Researcher: The target is a VRR-NUC endonuclease domain-containing protein from unclassified Caudoviricetes, or possibly one domain of it: MATTPEGKVKAEVKKVLAQFGEHIDGFWPVPSGLGESHLDYVGCVDTPQGGRFFAIETKAPGKKPTPRQALRIENVKKAGGVVFVIDGTPKTDTVGQLFSWLKVVTSGGNS

The starting design is an 84-residue minibinder: QKFVLNLGGGLISIDQMSPKNILDYLQFRLDRFPKSDKKRYRKLKNLISKIKSVYRKYRRSGGSPKYLKEFEKLAEEFVEVAQQ

Co-folded model of the target and the binder:
Amino acid sequence: MATTPEGKVKAEVKKVLAQFGEHIDGFWPVPSGLGESHLDYVGCVDTPQGGRFFAIETKAPGKKPTPRQALRIENVKKAGGVVFVIDGTPKTDTVGQLFSWLKVVTSGGNS
Amino acid sequence: QKFVLNLGGGLISIDQMSPKNILDYLQFRLDRFPKSDKKRYRKLKNLISKIKSVYRKYRRSGGSPKYLKEFEKLAEEFVEVAQQ
Repeated sequence: MATTPEGKVKAEVKKVLAQFGEHIDGFWPVPSGLGESHLDYVGCVDTPQGGRFFAIETKAPGKKPTPRQALRIENVKKAGGVVFVIDGTPKTDTVGQLFSWLKVVTSGGNS
Repeated sequence: QKFVLNLGGGLISIDQMSPKNILDYLQFRLDRFPKSDKKRYRKLKNLISKIKSVYRKYRRSGGSPKYLKEFEKLAEEFVEVAQQ
């Protein structure tokens, strides 16, 4: 079972993150039976305005975060972080949202 | 002059994207577009060729509003085709 729908989405996300690797430090937390639910990826991207925390939850196409994940997403946003829910649906192109955001924030924007 | 790329609930404002960032996104989307959808893929390939040509003219002109307007029109068309 090497490739699941969600696994394919994760692979696409990893390719995007690698394209910006010189600007990003982050990791894919290992699930723990003892801790709180966490999102699939957490990172910090170096921007001209300072480092920016972001997180990514990956889903199979058309799937949504669980209630626990939705609460985590909201808490990250309230703390000023950026969160992407990426499901690989071609029409919404959520992988493209991540790509575009990374292009914008690493490009020096305001000069 | 701005336009909004509909990225399906994305919060990225188009006024934060330079023409280069937009072109890079469009190329990224084409690279991942299913080649099995031959009609749309061919249409998207043709569009990105036109977009690249207009982008070169935009750069050579020092940022001509005429070429920027054409670039934005073609970029919008690309996204609409990709979302059909």

Where does it sit?

Modeller: Mainly along the target helix carrying Gly96, Phe99 and Lys103, and at the nearby loop residue Asp93. From the binder's first helix, Tyr25 and Phe28 cover Gly96 and Phe99, Arg29 and Arg32 form salt bridges to Asp93, and Asp24 pairs with Lys103. In a binder loop, Leu7 rests against target Gln97, and Ile12 against target Trp101 and Val104. All structures and binding effects here are inferred by computation, not observed.

Researcher: What happens with histidine in place of the binder's Ile12, methionine in place of Asp15 and asparagine in place of Gln83?

Modeller: This mutant is predicted to boost binding and becomes the working design. The pose shifts, with His12 meeting target Gln97 and hydrogen bonding to Ser100. On the binder's second strand, Asp15 has no lasting contact, whereas Met15 covers target Ser100, Trp101 and Val104, a largely nonpolar patch that plausibly suits methionine. Asn83, in the third helix, settles against target Lys91. No single substitution can take the credit.

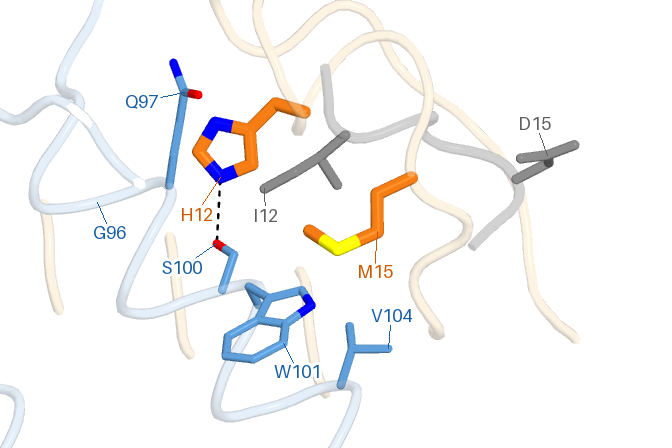
Histidine in place of Ile12 and methionine in place of Asp15 near target Ser100, Trp101 and Val104, with old side chains gray, new ones orange and target residues blue. Each close-up shows one of several predicted models, with close polar atoms joined by dashes; the text follows the consensus of the predictions, so the two can differ.

Researcher: And glutamate in place of both Leu11 and Ile14?

Modeller: The calculation favors the pair, and both are carried forward. Loop residue Leu11 lies against target Phe84 and Trp101, while Glu11 instead forms a salt bridge with target Lys77. Binder His12 trades its bond to Ser100 for one to the target's Val83 backbone, and binder Leu7 and Gly9 engage target Gln97. Position 14 has no stable contact either way, so the rearranged loop may explain the gain.

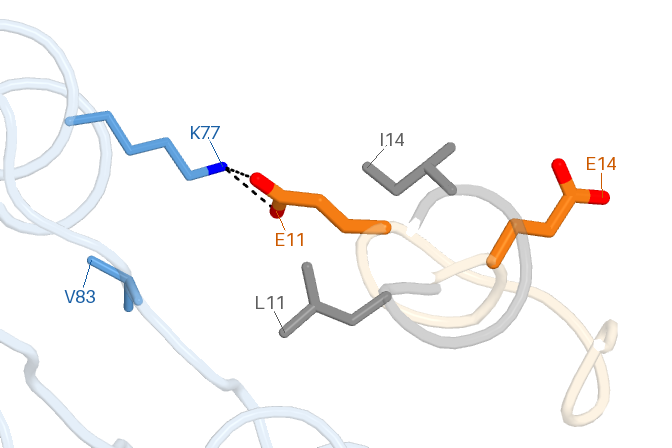
Glutamate in place of Leu11 and Ile14, with target Lys77 and Val83.

Researcher: What about serine in place of Gly9, histidine in place of Arg32 and tyrosine in place of Gln84?

Modeller: They are expected to reduce affinity sharply. Ser9 keeps the backbone bond to target Gln97, and the binder's terminal position 84 offers little contact before or after. His32, shorter and mostly neutral, loses the salt bridge to target Asp93, which is a plausible cost.

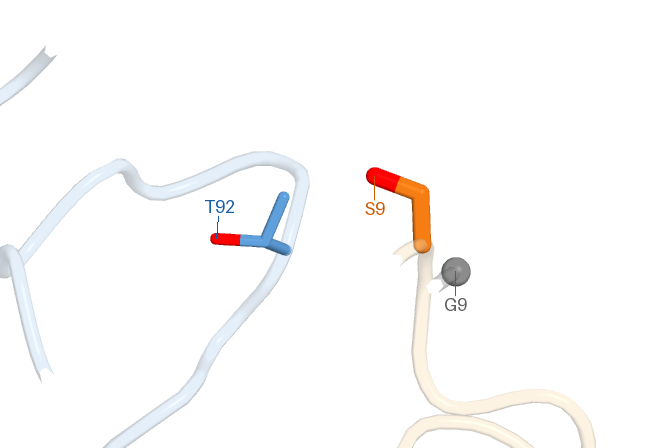
Serine in place of Gly9, with target Thr92.

Researcher: Suppose tyrosine in place of Gln84 comes with histidine in place of Tyr25?

Modeller: That underperforms the working design in silico. Binder Tyr25 bonds to target Asp93 and covers Gly96 and Phe99. The smaller His25 keeps Gly96 and bonds to Ser100, but gives up Asp93 and Phe99, perhaps a poor exchange. Tyr84 only grazes target Lys91, like the glutamine.

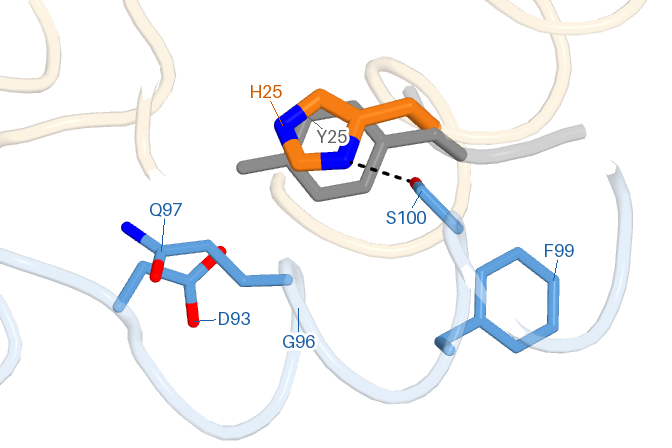
Histidine in place of Tyr25, with target Asp93, Phe99 and Ser100.

Researcher: Leucine in place of Glu11, with tryptophan in place of Arg32?

Modeller: The calculation strongly disfavors this mutant and yields no reliable pose, so its contacts are unknown. The substitutions remove the charges that pair with target Lys77 and Asp93, which may leave both loop and helix poorly anchored.

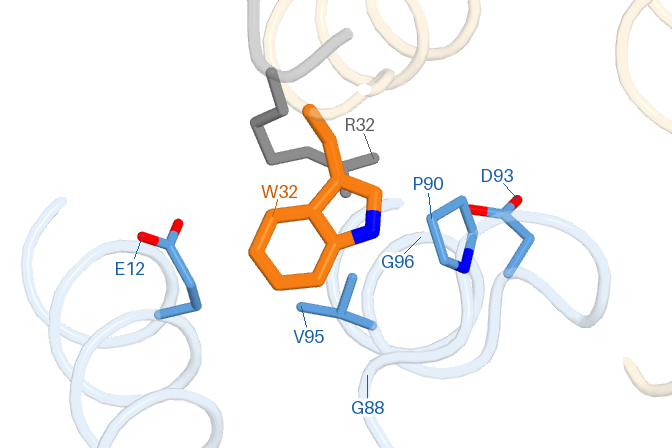
Tryptophan in place of Arg32, with target Glu12, Pro90 and Asp93.

Researcher: How about tyrosine in place of Lys2, isoleucine in place of Phe3, leucine in place of Ile48 and lysine in place of Glu76?

Modeller: Together they are expected to enhance affinity, and all four join the working design. They lie near the binder's amino terminus and in its second and third helices, and none of the new residues holds a target contact. Elsewhere, binder Met17 moves from target Val104 to Ser100, and binder Ser13 loses a backbone bond to target Gln97. The contacts do not explain the gain.

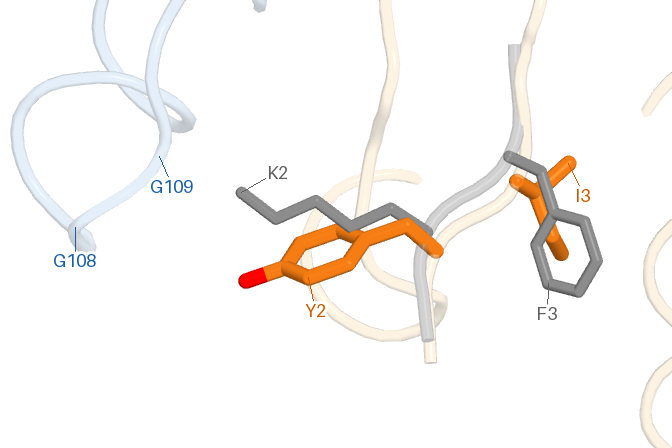
Tyrosine in place of Lys2 and isoleucine in place of Phe3, with target Gly108 and Gly109.

Researcher: What does glutamate do in place of both Tyr25 and Gln84?

Modeller: It is predicted to diminish binding greatly, and no trustworthy pose emerges. Binder position 25 loses the ring that covers target Gly96 and Phe99, and in the old pose it would bring a negative charge near Asp93. That seems a poor match, though binder Glu84 could contribute.

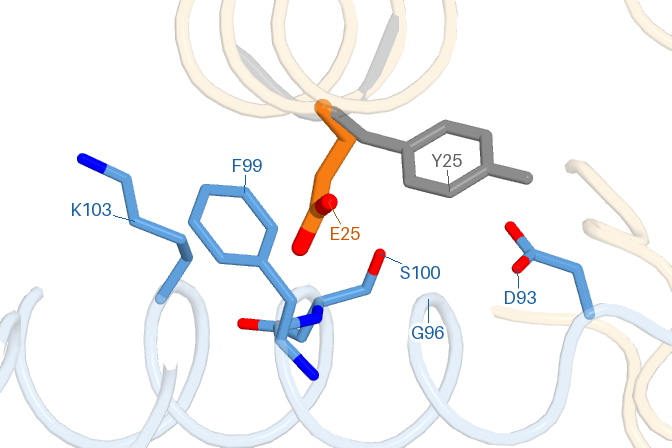
Glutamate in place of Tyr25, overlaid on the earlier pose with target Asp93, Gly96 and Phe99.

Researcher: And serine in place of Glu11, with leucine in place of Asn83?

Modeller: This mutant underperforms by a wide margin in silico. Ser11 bonds to the target's Val83 backbone but forfeits the Lys77 salt bridge. Binder Leu83 leans on target Thr92, and its nonpolar side chain cannot reproduce asparagine's hydrogen bond to the Lys91 backbone. Either loss could matter.

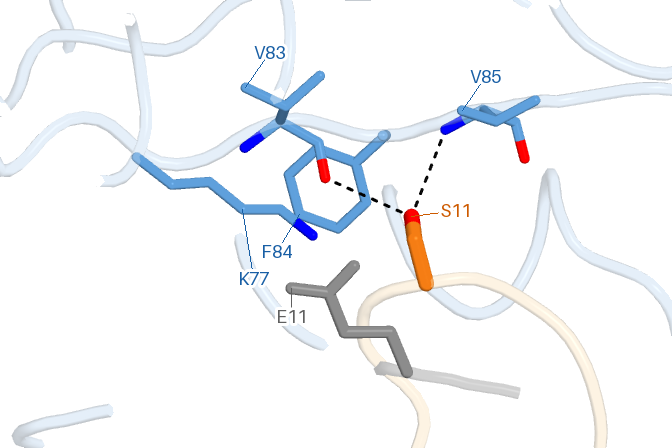
Serine in place of Glu11, with target Lys77, Val83 and Phe84.

Researcher: Glutamate in place of Asp37 and alanine in place of Glu72?

Modeller: Predicted binding is essentially unchanged, and the working design stays as it is. These binder positions, in a loop and the third helix, have no lasting target contact before or after.

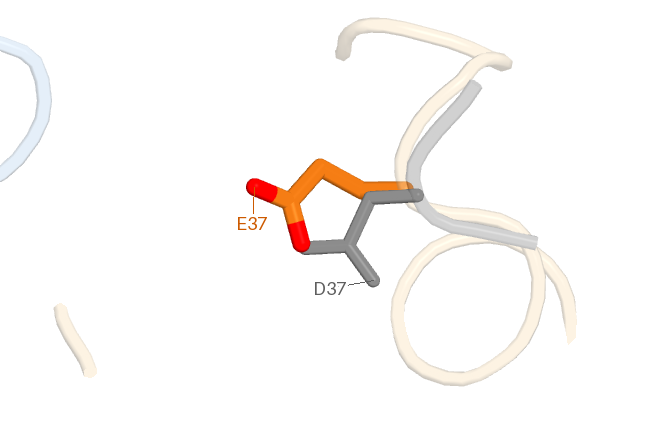
Glutamate in place of Asp37, with no target residue near enough to show.

Researcher: What about tryptophan in place of Met15, glutamate in place of Asp24, and phenylalanine in place of both Gln16 and Gln84?

Modeller: The set is heavily disfavored by the calculation. Trp15 retains target Ser100 and Trp101 but loses Gln97, perhaps because a rigid ring adapts less readily than methionine. Glu24 keeps the salt bridge to target Lys103 without aspartate's close fit against it and Phe99. Both new phenylalanines merely brush the target, so their bulk adds little contact.

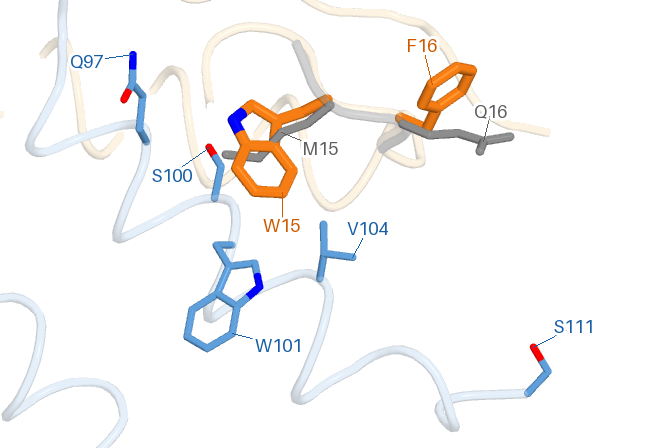
Tryptophan in place of Met15 and phenylalanine in place of Gln16, with target Gln97, Trp101 and Val104.

Researcher: Take histidine in place of Gly8, leucine in place of Gly9, aspartate in place of His12 and glutamine in place of Asn83. How does that fare?

Modeller: It is expected to reduce affinity substantially. The pose shifts, with His8 reaching target Gly96, Gln97 and Ser100, and Leu9 meeting target Lys91. However, position 9 loses its backbone bond to Gln97, Asp12 keeps none of histidine's contacts, and Gln83 loses the bond to the Lys91 backbone. The new contacts apparently fail to compensate.

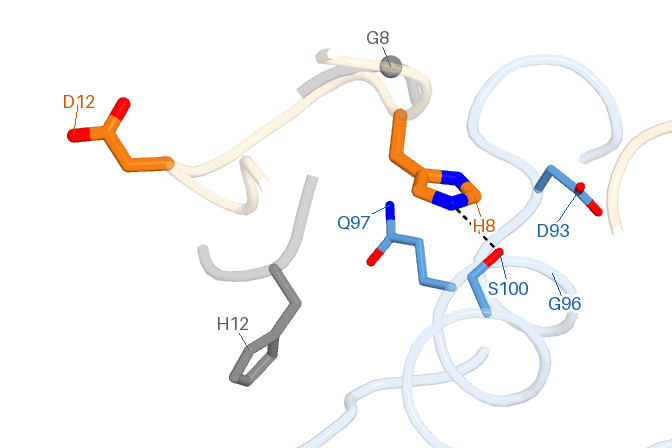
Aspartate in place of His12 and histidine in place of Gly8, with target Gly96, Gln97 and Ser100.

Researcher: And glutamate in place of Leu7, tyrosine in place of Glu11, and lysine in place of both Arg29 and Arg32?

Modeller: In silico, that underperforms badly. Both lysines still pair with target Asp93, but Lys29 lacks arginine's hydrogen bond to the target's Pro90 backbone. Glu7 gives up packing against target Gln97 and sits near the like-charged Asp93, while Tyr11 exchanges target Lys77 for Val82. Keeping the helix's positive charges is not enough in this combination.

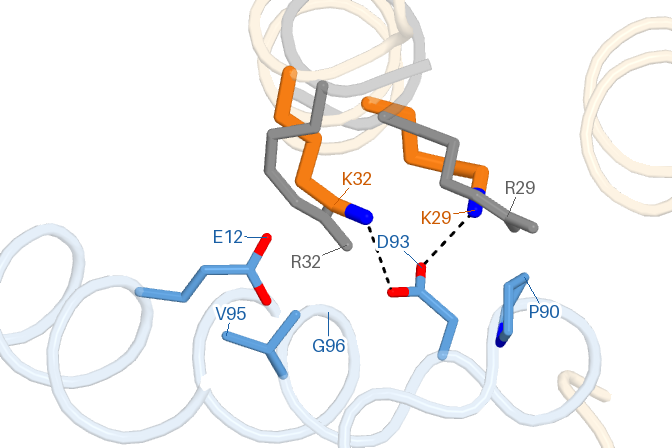
Lysine in place of Arg29 and Arg32, with target Pro90 and Asp93.

Researcher: What about isoleucine in place of His12, aspartate in place of Met15 and glutamate in place of Asn83?

Modeller: These are predicted to diminish binding markedly. The pose shifts and Ile12 returns to target Trp101 and Val104, while Asp15 finds no steady partner. The binder loop loses its Lys77 salt bridge and the hold of Leu7 and Gly9 on target Gln97. Glu83 still touches target Lys91, but without the backbone bond.

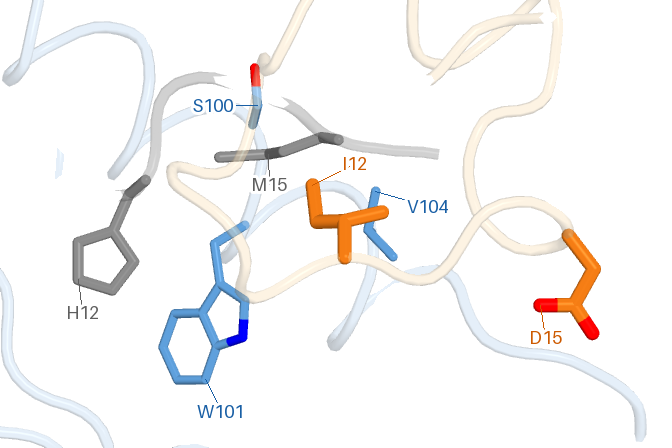
Isoleucine in place of His12 and aspartate in place of Met15, with target Ser100, Trp101 and Val104.

Researcher: Histidine in place of both Phe28 and Arg32, with threonine in place of Asn83?

Modeller: The calculation disfavors them strongly. Binder Phe28 fits a nonpolar patch of target Val16, Val95, Gly96 and Phe99, of which the more polar His28 keeps only Val95 and Phe99. His32 bonds to target Glu12 instead of pairing with Asp93, and Thr83 loses the bond to target Lys91. Poorer packing and lost polar anchors may both contribute.

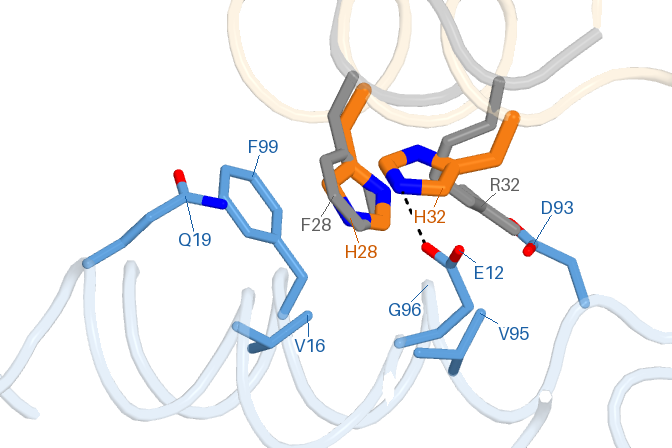
Histidine in place of Phe28 and Arg32, with target Glu12, Val16, Asp93 and Phe99.

Researcher: What happens with leucine in place of Glu11, isoleucine in place of His12 and aspartate in place of Met15?

Modeller: Restoring these starting residues is expected to reduce affinity greatly. Leu11 rests on target Val82 and Phe84, and Ile12 on target Ser100, Trp101 and Val104. But the links to target Lys77 and the Val83 backbone disappear, along with methionine's packing. This suggests the loop gains more from specific polar partners than from extra hydrophobic surface.

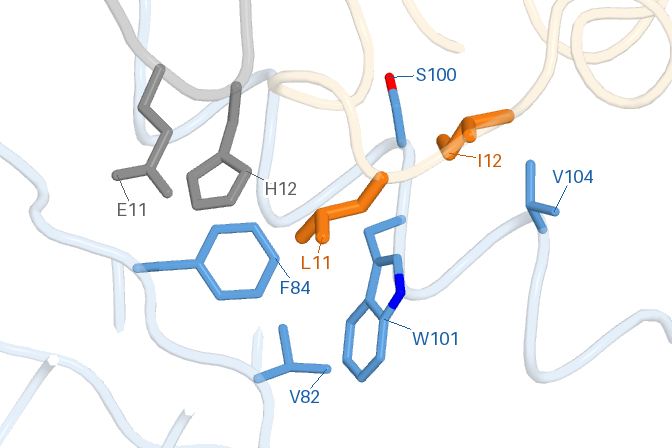
Isoleucine in place of His12 and leucine in place of Glu11, with target Val82, Phe84 and Trp101.

Researcher: And tryptophan in place of Ser13, with valine in place of Tyr25?

Modeller: The mutant severely underperforms in silico. Trp13 gains contact with target Trp101, but binder Leu7 and Gly9 release target Gln97, and His12 loses its bond to target Val83. Val25 touches target Phe99 and Ser100, yet leaves Gly96 and has no hydroxyl for Asp93. Either substitution could be responsible.

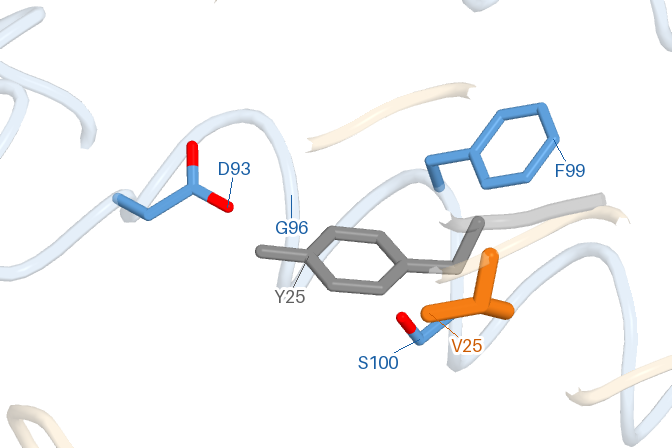
Valine in place of Tyr25, with target Asp93, Gly96 and Phe99.

Researcher: How about glutamate in place of His12 and asparagine in place of Arg29?

Modeller: That is predicted to diminish binding steeply. Binder Glu12 loses histidine's contacts with target Val83, Phe84 and Gln97, and its neighbor Glu11 loses target Lys77. The short, neutral Asn29 can hydrogen bond to target Asp93, but supplies neither the salt bridge nor the bond to Pro90.

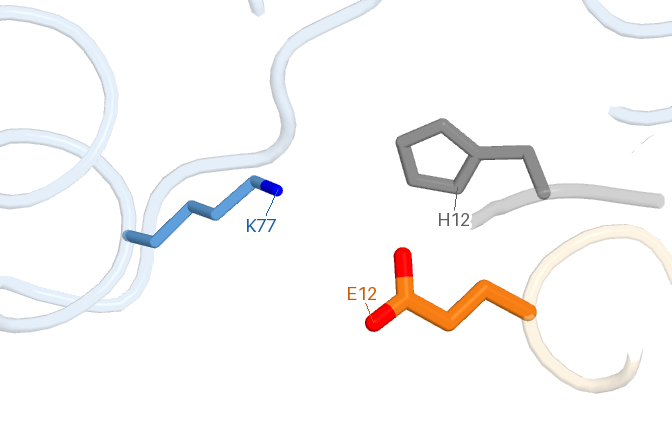
Glutamate in place of His12, with target Lys77.

Researcher: Glutamine in place of Leu7, tyrosine in place of Gly8, lysine in place of Asp24 and valine in place of Tyr25?

Modeller: This combination is strongly disfavored by the calculation. In a shifted pose, Gln7 bonds to target Ser100 and Tyr8 to target Asp93, which position 25 no longer reaches. Lys24 turns a salt bridge with target Lys103 into a likely repulsion, and binder His12 leaves target Val83 and Phe84.

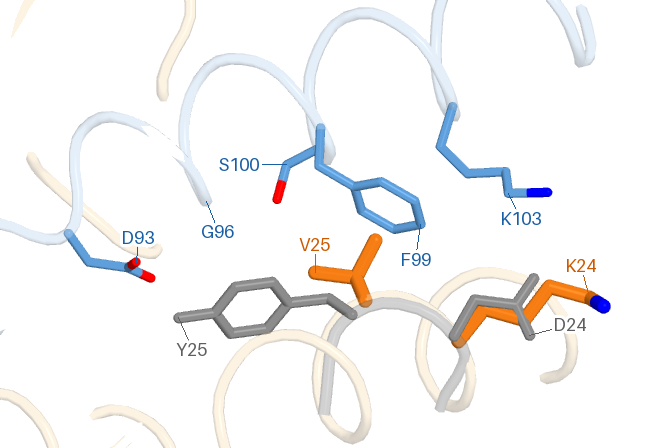
Valine in place of Tyr25 and lysine in place of Asp24, with target Asp93, Phe99 and Lys103.

Researcher: What about arginine in place of Glu11 and aspartate in place of Tyr25?

Modeller: They are expected to reduce affinity drastically, and the binder cannot be placed with confidence. Judging from the old pose, Arg11 would face target Lys77 and Asp25 would approach target Asp93, so repulsion at both sites is a reasonable guess.

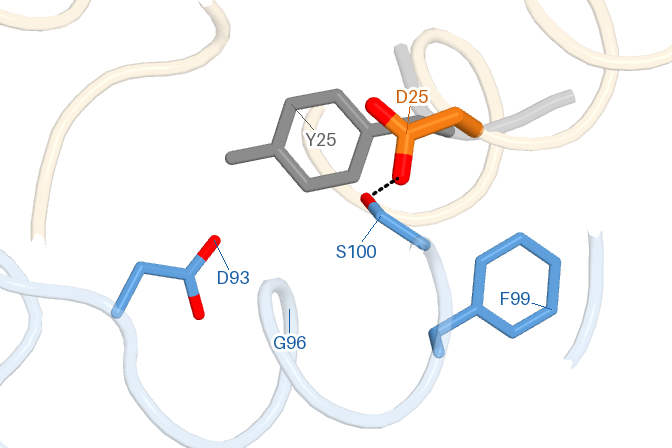
Aspartate in place of Tyr25, with target Asp93, Gly96 and Phe99.

Researcher: Which design comes out best overall?

Modeller: The working design carrying Tyr2, Ile3, Glu11, His12, Glu14, Met15, Leu48, Lys76 and Asn83. It far outperforms the starting design in silico, with a confidently predicted interface. Its sequence is: QYIVLNLGGGEHSEMQMSPKNILDYLQFRLDRFPKSDKKRYRKLKNLLSKIKSVYRKYRRSGGSPKYLKEFEKLAKEFVEVANQ

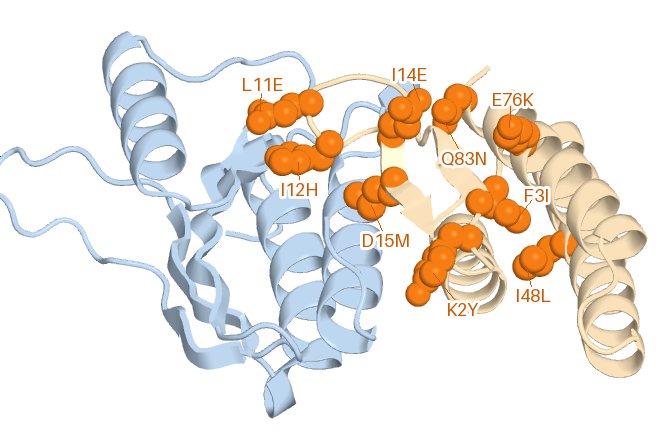
The whole final complex, with the target pale blue, the binder pale orange and side chains that differ from the start as orange spheres.

Researcher: So what does this target want from a binder?

Modeller: The substitutions come in groups, so individual preferences are inferences. On the binder's first helix, the predictions favor aromatic Tyr25 and Phe28 over target Gly96 and Phe99, with tyrosine also bonding to Asp93. They favor arginines at 29 and 32 for target Asp93, and aspartate at 24 for target Lys103.

In the binder loop, they favor an acid at 11 for target Lys77, histidine at 12 for target Val83 and Phe84, and Leu7 and the Gly9 backbone against target Gln97. Flexible, nonpolar Met15 suits the patch around target Trp101, and Asn83 supplies a short amide for the target's Lys91 backbone.

The predictions disfavor combinations that remove the helix's tyrosine or phenylalanine, put like charges beside target Asp93 or Lys103, or trade the loop's salt bridge and hydrogen bonds for hydrophobic bulk.